# Side-chain replacements in a minibinder against FlhD

The target was FlhD, a flagellar transcriptional regulator from Burkholderiales. Its binding site combined a helical patch early in the chain with a largely hydrophobic stretch and adjoining loops nearer the C-terminus.

Target sequence: MNDATPLNAVQHLNFETLSLIRDSARSDLATACCQFGLHPDQLRTITALSPTDLMQIVASTGNVLLFAPRDDIDLLLAAPRTVIPILASARSHGPARAPAATS

Starting binder, 86 residues: SEEEYEEIKNKILENVAEEIGKLSKDELRDFLLNDMDEVAKVFKKRGLPLDKFFDFLESLAENFKDDPDYEKIKKKIRKTRKKLSQ

Modelled complex:
């Protein structure tokens, strides 16, 4: 899909998700880490993207969802309803990437 | 940075504590006796602040000091901490 066509449904979902993450991270980076399970370096990369950059990335992904279900989805689906929000909150913040100079 | 990672882990604990705080007293009793160990296992697996989590649970257990289950709750917390904190 190399054409300059409108976004397909998966691309729209990717764009909306990236936009939400970027806005959340610009507001409060630590909160966004907790909310989306992403590493702070990943969030910094996303916040540095312009809206044009986001659109170009999304248009280049084809029909692939950028965001997978969390690795503990089966635990959440099996848990008692009172425990689900507790387990959902206890998430990892993504794997560390190679450190970049942050000074 | 290492400090940034610790701050995020502490914020995760704060979020967990907030959700536990929404439980009624009956729900909290059931949680401490039957479900807390699963949450503690997740904390250990994900490198979250496990000792702080158990300290929080012990403080919550004091809400049950006049409850017949008080000693059972405290024993469960200590047993789980011993099992997972090795």
């Amino acid at each position: 899909m190399n054409d300059a066509t409108p976004l397909n449904a998966v691309q729209h979902l990717n764009f909306e998700t990236l936009s939400l993450i970027r806005d959340s991270a610009r507001s409060d980076l630590a909160t966004a880490c907790c909310q989306f399970g992403l590493h702070p370096d990943q969030l910094r990369t996303i916040t540095a993207l312009s809206p044009t950059d986001l659109m170009q990335i999304v248009a280049s992904t084809g029909n692939v969802l950028l965001f997978a279900p969390r690795d503990d989805i089966d635990l959440l689906l099996a848990a008692p309803r009172t425990v689900i929000p507790i387990l959902a909150s206890a998430r990892s913040h993504g794997p560390a990437r190679a450190p970049a100079a942050t000074s | 940075s290492e400090e940034e990672y610790e701050e995020i882990k502490n914020k995760i604990l704060e979020n967990v504590a907030e959700e536990i705080g929404k439980l009624s007293k009956d729900e909290l009793r059931d949680f401490l006796l039957n479900d807390m160990d699963e949450v503690a296992k997740v904390f250990k697996k994900r490198g979250l602040p496990l000792d702080k989590f158990f300290d929080f649970l012990e403080s919550l257990a004091e809400n049950f000091k006049d409850d017949p289950d008080y000693e059972k709750i405290k024993k469960k917390i200590r047993k789980t901490r011993k099992k997972l904190s090795q």

Binder helix 1 ran from target Ala30, Cys34 and Pro40 to target Ile86 and Ala90. Helix 2 covered target Leu75, Val83, Ile86 and Leu87 and reached the charged target loop at Arg70 to Asp72. All structures and outcomes described here are model predictions, plausible but untested by experiment.

## Trial 1: V42Q and R46K

V42Q with R46K ranked better than the starting design and became the current lead. Binder position 42 shifted its contact from target Ala90 to Leu75. Lys46 kept the arginine's salt bridge to target Asp72, lost the one to Asp71 and added a hydrogen bond to the Ala90 backbone. That bond may have anchored the target loop, although neither replacement was tested alone.

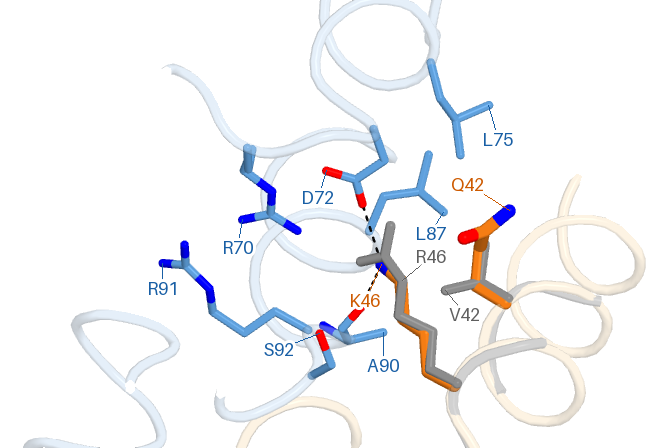
R46K and V42Q near target Asp72, Leu75 and Ala90, with old side chains gray, new ones orange and target residues blue. Each close-up shows one of several predicted models, with close polar atoms joined by dashes; a bond that most other predictions lack is treated as absent in the text.

## Trial 2: Y5N and I8V

Y5N with I8V ranked about level with the current lead, which was retained. Binder Tyr5 had rested against target Pro40, whereas asparagine only grazed it. Val8, a carbon shorter than isoleucine, also lost target Pro40 but held Ala30, Cys33 and His93, which apparently sufficed.

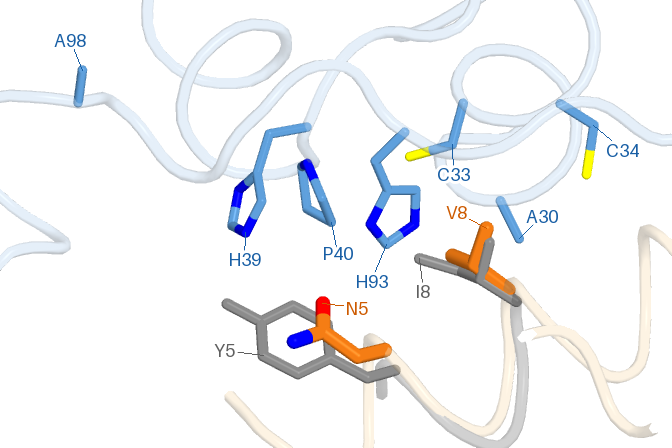
I8V and Y5N beside target Ala30, Cys33, Pro40 and His93.

## Trial 3: Y5M and I12T

The pair Y5M and I12T ranked better, and both were carried forward. Binder Met5 lay against target His39 as well as Pro40. Thr12 gave up the isoleucine's contact with target Cys34 and hydrogen-bonded to His93. A small hydroxyl side chain plausibly suited this polar loop, though the methionine may have shared the credit.

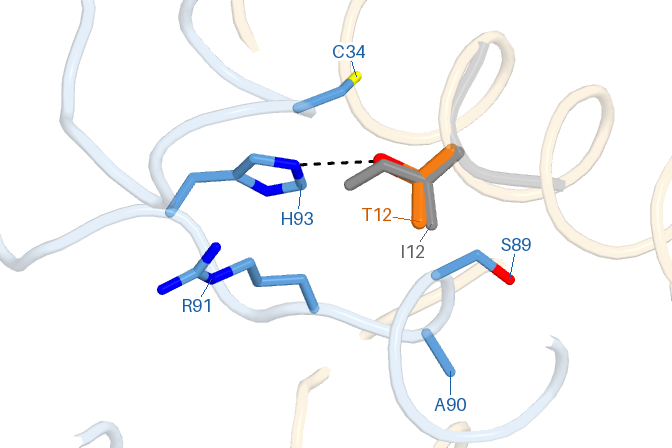
I12T with target Cys34, Ser89 and His93.

## Trial 4: E19D and E38W

With E19D and E38W, the design ranked worse and was dropped. Binder Asp19 kept target Pro85 and Ile86 and added a hydrogen bond to Ser89, while Trp38 spread from target Leu75 onto Val83 and Leu87. However, binder Leu23 and Val39 lost target Ile86, and binder Lys46 lost its hydrogen bond. The bulky indole may have displaced its neighbours.

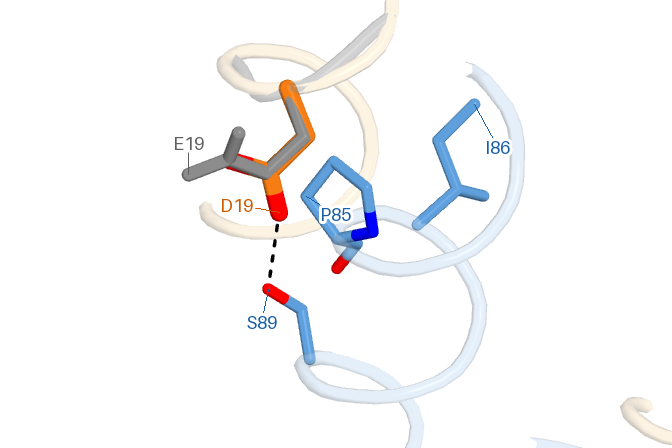
E19D beside target Pro85, Ile86 and Ser89.

## Trial 5: E4M and E38I

E4M and E38I left the ranking essentially unchanged and were not kept. Binder Met4 traded the salt bridge with target Arg44 for a nonpolar contact with Leu29. Ile38 reached target Leu87 in addition to Leu75, while binder Leu23 lost target Ile86. Gains and losses may have cancelled.

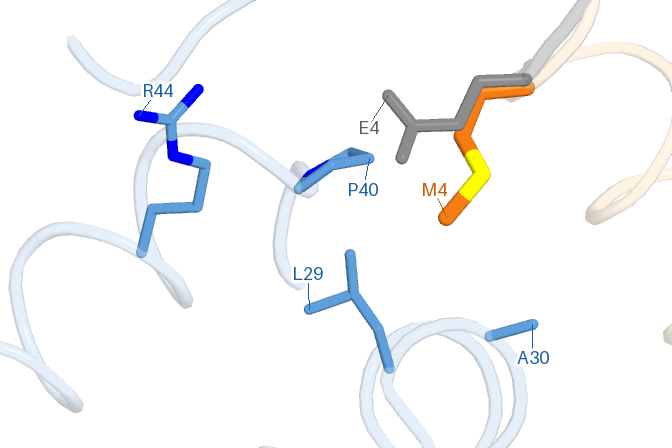
E4M among target Leu29, Pro40 and Arg44.

## Trial 6: L23I and V39Y

The variant carrying L23I and V39Y ranked far worse and was discarded. Binder position 23 met target Ile86 with either side chain. Tyr39 left target Ile86 for Leu75 and Val83, keeping Leu87, and binder Asp35 and Lys46 each lost an interaction. The ring was probably too large for the space that valine had filled.

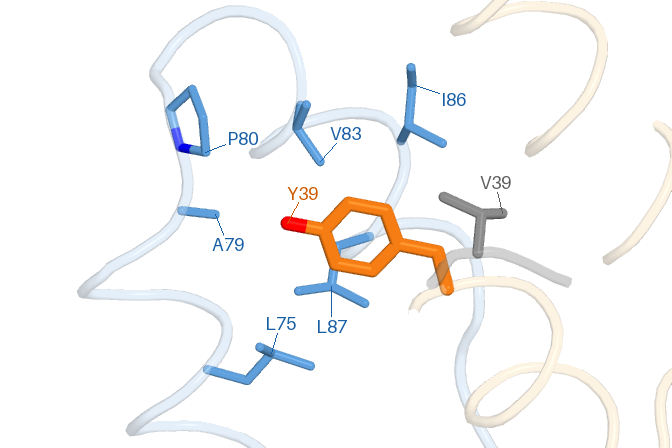
V39Y with target Leu75, Val83, Ile86 and Leu87.

## Trial 7: E27Q and K46N

E27Q with K46N ranked on a par with the current lead, which stood. Binder Gln27 loosened its contact with target Thr82. Asn46 lost both the attraction to target Asp72 and the repulsion from Arg70, but preserved the hydrogen bond to the Ala90 backbone. Positive charge therefore seemed dispensable beside this mixed-charge loop.

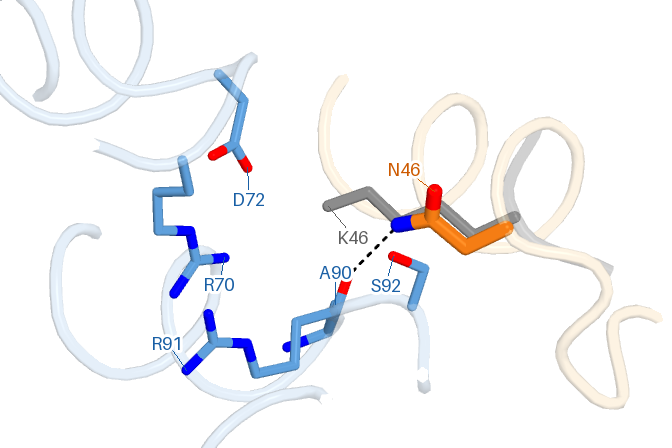
K46N near target Arg70, Asp72 and Ala90.

## Trial 8: E4I and D35G

Introducing E4I and D35G made no appreciable difference to the ranking, and neither was adopted. Binder Ile4, like methionine before it, exchanged target Arg44 for Leu29 while staying on Pro40. Gly35 had no side chain to reach target Val83. Neither original acidic residue appeared essential.

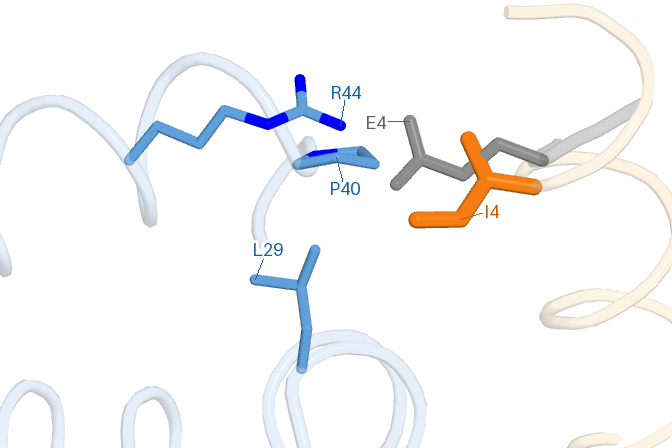
E4I beside target Leu29, Pro40 and Arg44.

## Trial 9: M5E and L48F

M5E combined with L48F ranked worse and was set aside. Binder Glu5 lost target Pro40 and only brushed His39, and Phe48 failed to maintain the leucine's contact with target Ala90. Binder Thr12 also parted from target His93. Both patches thus loosened, and either replacement could have been responsible.

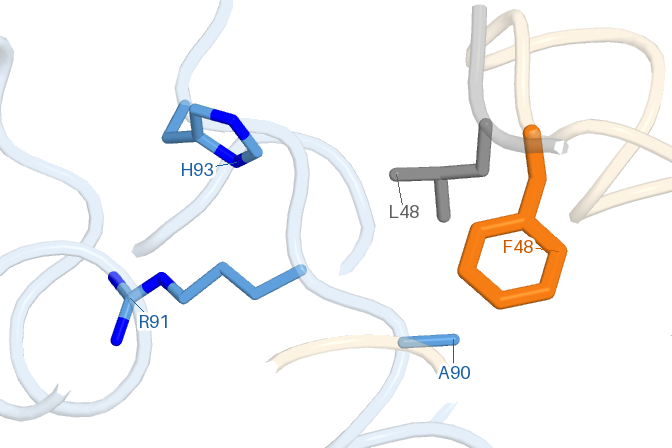
L48F with target Ala90, Arg91 and His93.

## Trial 10: E4K, I8N and K46V

Together, E4K, I8N and K46V ranked far worse and were rejected. Binder Lys4 placed a positive charge beside target Arg44, where there had been a salt bridge. Polar Asn8 lost the nonpolar contacts with target Ala30 and Pro40, and the Val46 side chain could not hydrogen-bond to target Ala90. All three changes looked unfavourable, but their shares were unresolved.

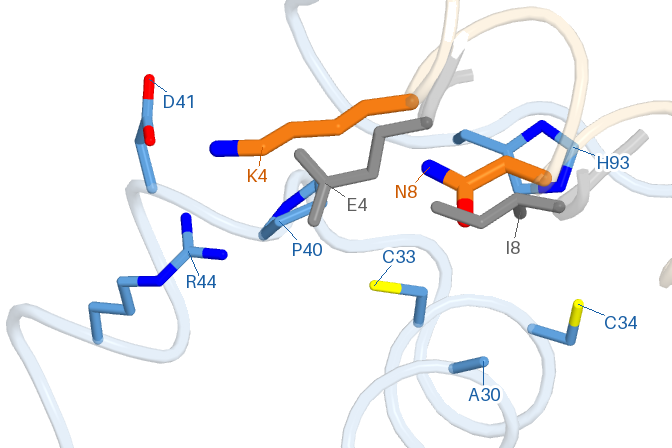
I8N and E4K near target Ala30, Pro40, Arg44 and His93.

## Trial 11: K11R and V39S

K11R and V39S ranked worse, leaving the current lead in place. Binder Arg11 lost target Ala30 but gained a salt bridge to Asp28 and a hydrogen bond to Thr31. Ser39 gave up the valine's close fit against target Ile86 and Leu87, and binder Thr12 lost target His93. The new polar bonds apparently could not offset these losses.

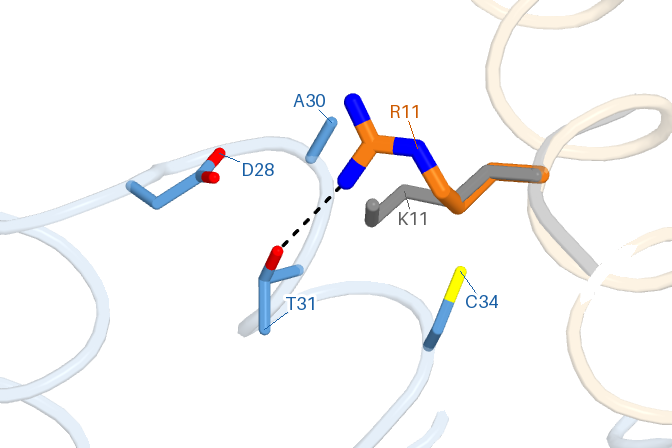
K11R with target Asp28, Thr31 and Cys34.

## Trial 12: K11Y, F31Q and L48V

The combination of K11Y, F31Q and L48V ranked far worse and was not retained. Binder Tyr11 kept the lysine's partners and added a hydrogen bond to target Thr31. Gln31, however, met target Val83 instead of Ile86, and the shorter Val48 scarcely reached target Ala90. Thinner hydrophobic cover was a likely cause, along with the lost bond from binder Thr12 to target His93.

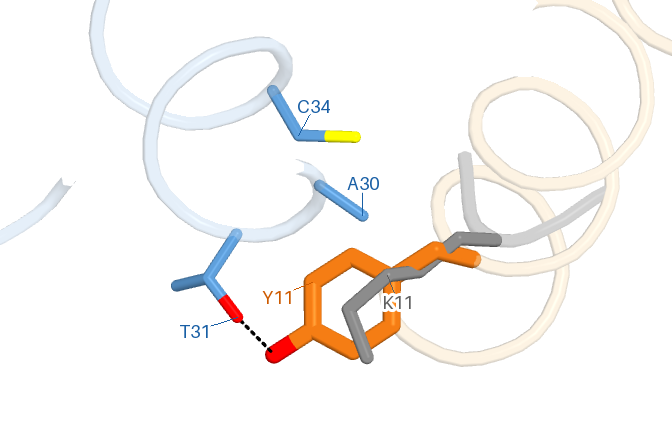
K11Y beside target Ala30, Thr31 and Cys34.

## Trial 13: N15E and L23F

After N15E and L23F, the design ranked worse, so both were dropped. Binder Glu15 settled against target Cys34, which asparagine had only skimmed. Phe23 kept target Ile86 and reached Thr82, at the expense of binder Glu27. These contacts did not clearly explain the decline.

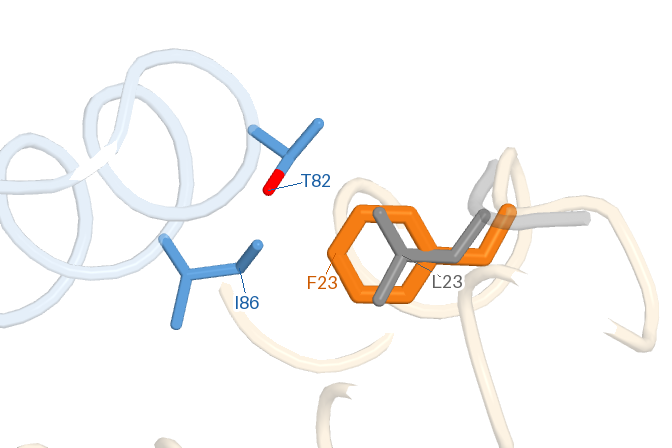
L23F with target Thr82 and Ile86.

## Trial 14: I20L, V39S and F43Q

I20L, V39S and F43Q ranked worse as a set and went no further. Binder Leu20 preserved the contact with target Ile86. Ser39 largely withdrew from target Ile86 and Leu87, as did Gln43 from target Ala90. As in trial 11, polar side chains seemed poor substitutes on this nonpolar surface.

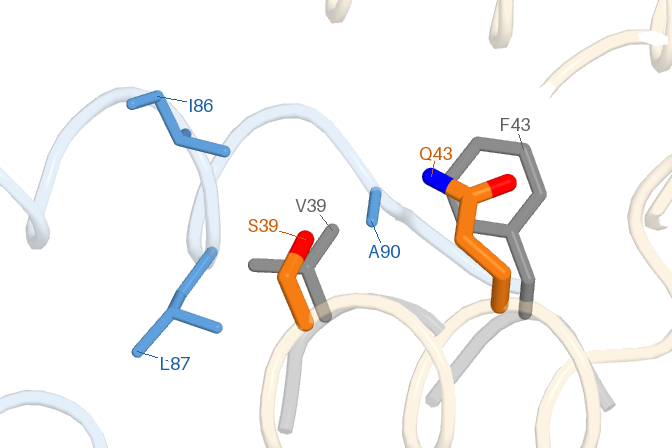
V39S and F43Q near target Ile86, Leu87 and Ala90.

## Trial 15: M5E, T12S and S59K

The variant carrying M5E, T12S and S59K ranked better and became the current lead. Binder Glu5 left target Pro40, hydrogen-bonded to His39 and lay against His93. Ser12 exchanged the bond to target His93 for bonds to the backbone of Ser89 and Arg91, while binder Ile8 and Lys9 gained contact with target Ser92. Position 59, in binder helix 3, made no lasting contact before or after.

Removing the threonine methyl may have let the target loop settle closer to helix 1. No replacement was isolated, however, and the contrast with trial 9 suggested that the contacts of Glu5 depended on the accompanying changes.

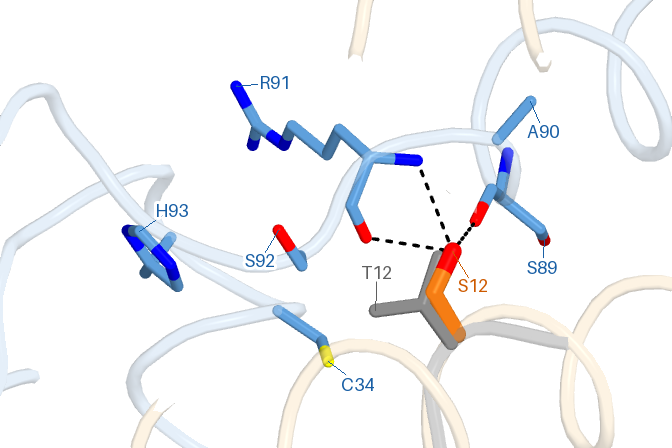
T12S beside target Ser89, Arg91, Ser92 and His93.

## Trial 16: S12Y and V16M

S12Y with V16M ranked far worse, and the current lead was kept. Binder Tyr12 bonded to the backbone of target Cys33 instead of Ser89 and Arg91, and Met16 added target Ile86 to its contacts. Binder Glu5 and Ile8 both lost target His93. The larger side chains probably pushed the loop away from helix 1.

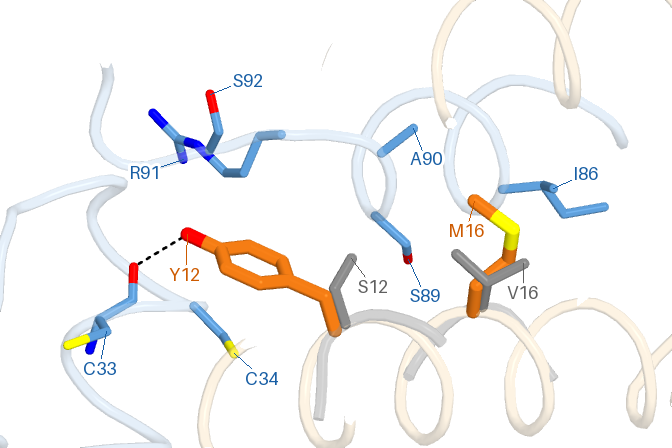
S12Y and V16M among target Cys33, Ile86, Ser89 and Arg91.

## Trial 17: N15H and K46L

The pair N15H and K46L ranked worse and was not adopted. Binder position 15 stayed at the fringe of the interface. Leu46 could form neither the salt bridge to target Asp72 nor the hydrogen bond to Ala90, and binder Ile8, Lys9 and Ser12 lost target Ser92. Since asparagine had been tolerated at position 46, the hydrogen bond likely mattered more than the charge.

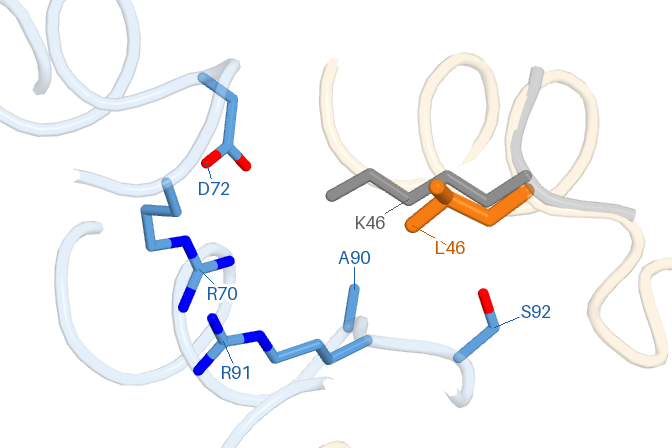
K46L near target Asp72, Ala90 and Ser92.

## The final design: Y5E, I12S, V42Q, R46K and S59K

The design from trial 15 was the best overall. It ranked far better than the starting binder, and its interface was predicted with confidence.

Final sequence: SEEEEEEIKNKSLENVAEEIGKLSKDELRDFLLNDMDEVAKQFKKKGLPLDKFFDFLEKLAENFKDDPDYEKIKKKIRKTRKKLSQ

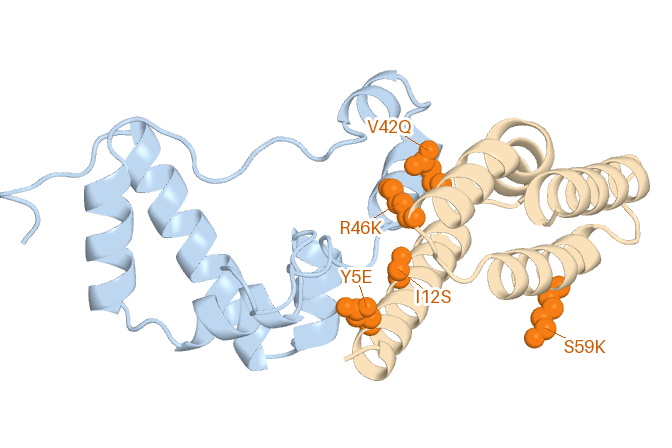
The final complex, with the target pale blue, the binder pale orange and side chains that differ from the start as orange spheres.

## What FlhD wants from a binder

The predictions favored a hydrophobic core over target Ile86, Leu87 and Ala90, supplied by binder Val16, Ile20, Phe31, Val39, Phe43 and Leu48. On the other patch, they favored a branched nonpolar residue at binder position 8, against target Ala30 and Cys33.

Around this core, the better-ranked models hydrogen-bonded to the target backbone from Ser89 to Arg91, using a small hydroxyl side chain at binder position 12 and a donor such as lysine or asparagine at 46. Binder Glu5 against target His39 and Gln42 against target Leu75 accompanied improvements, whereas positions 4, 27 and 35 tolerated loss of their negative charge.

Because replacements always came in groups, these preferences remain inferences. The predictions disfavored designs with large rings at binder positions 12 or 39, polar residues at 8, 31, 39 or 43, a larger or smaller residue at 48, a nonpolar one at 46, or a positive charge facing target Arg44. Added contacts generally did not improve predicted binding when they cost core packing or hydrogen bonds to the target backbone.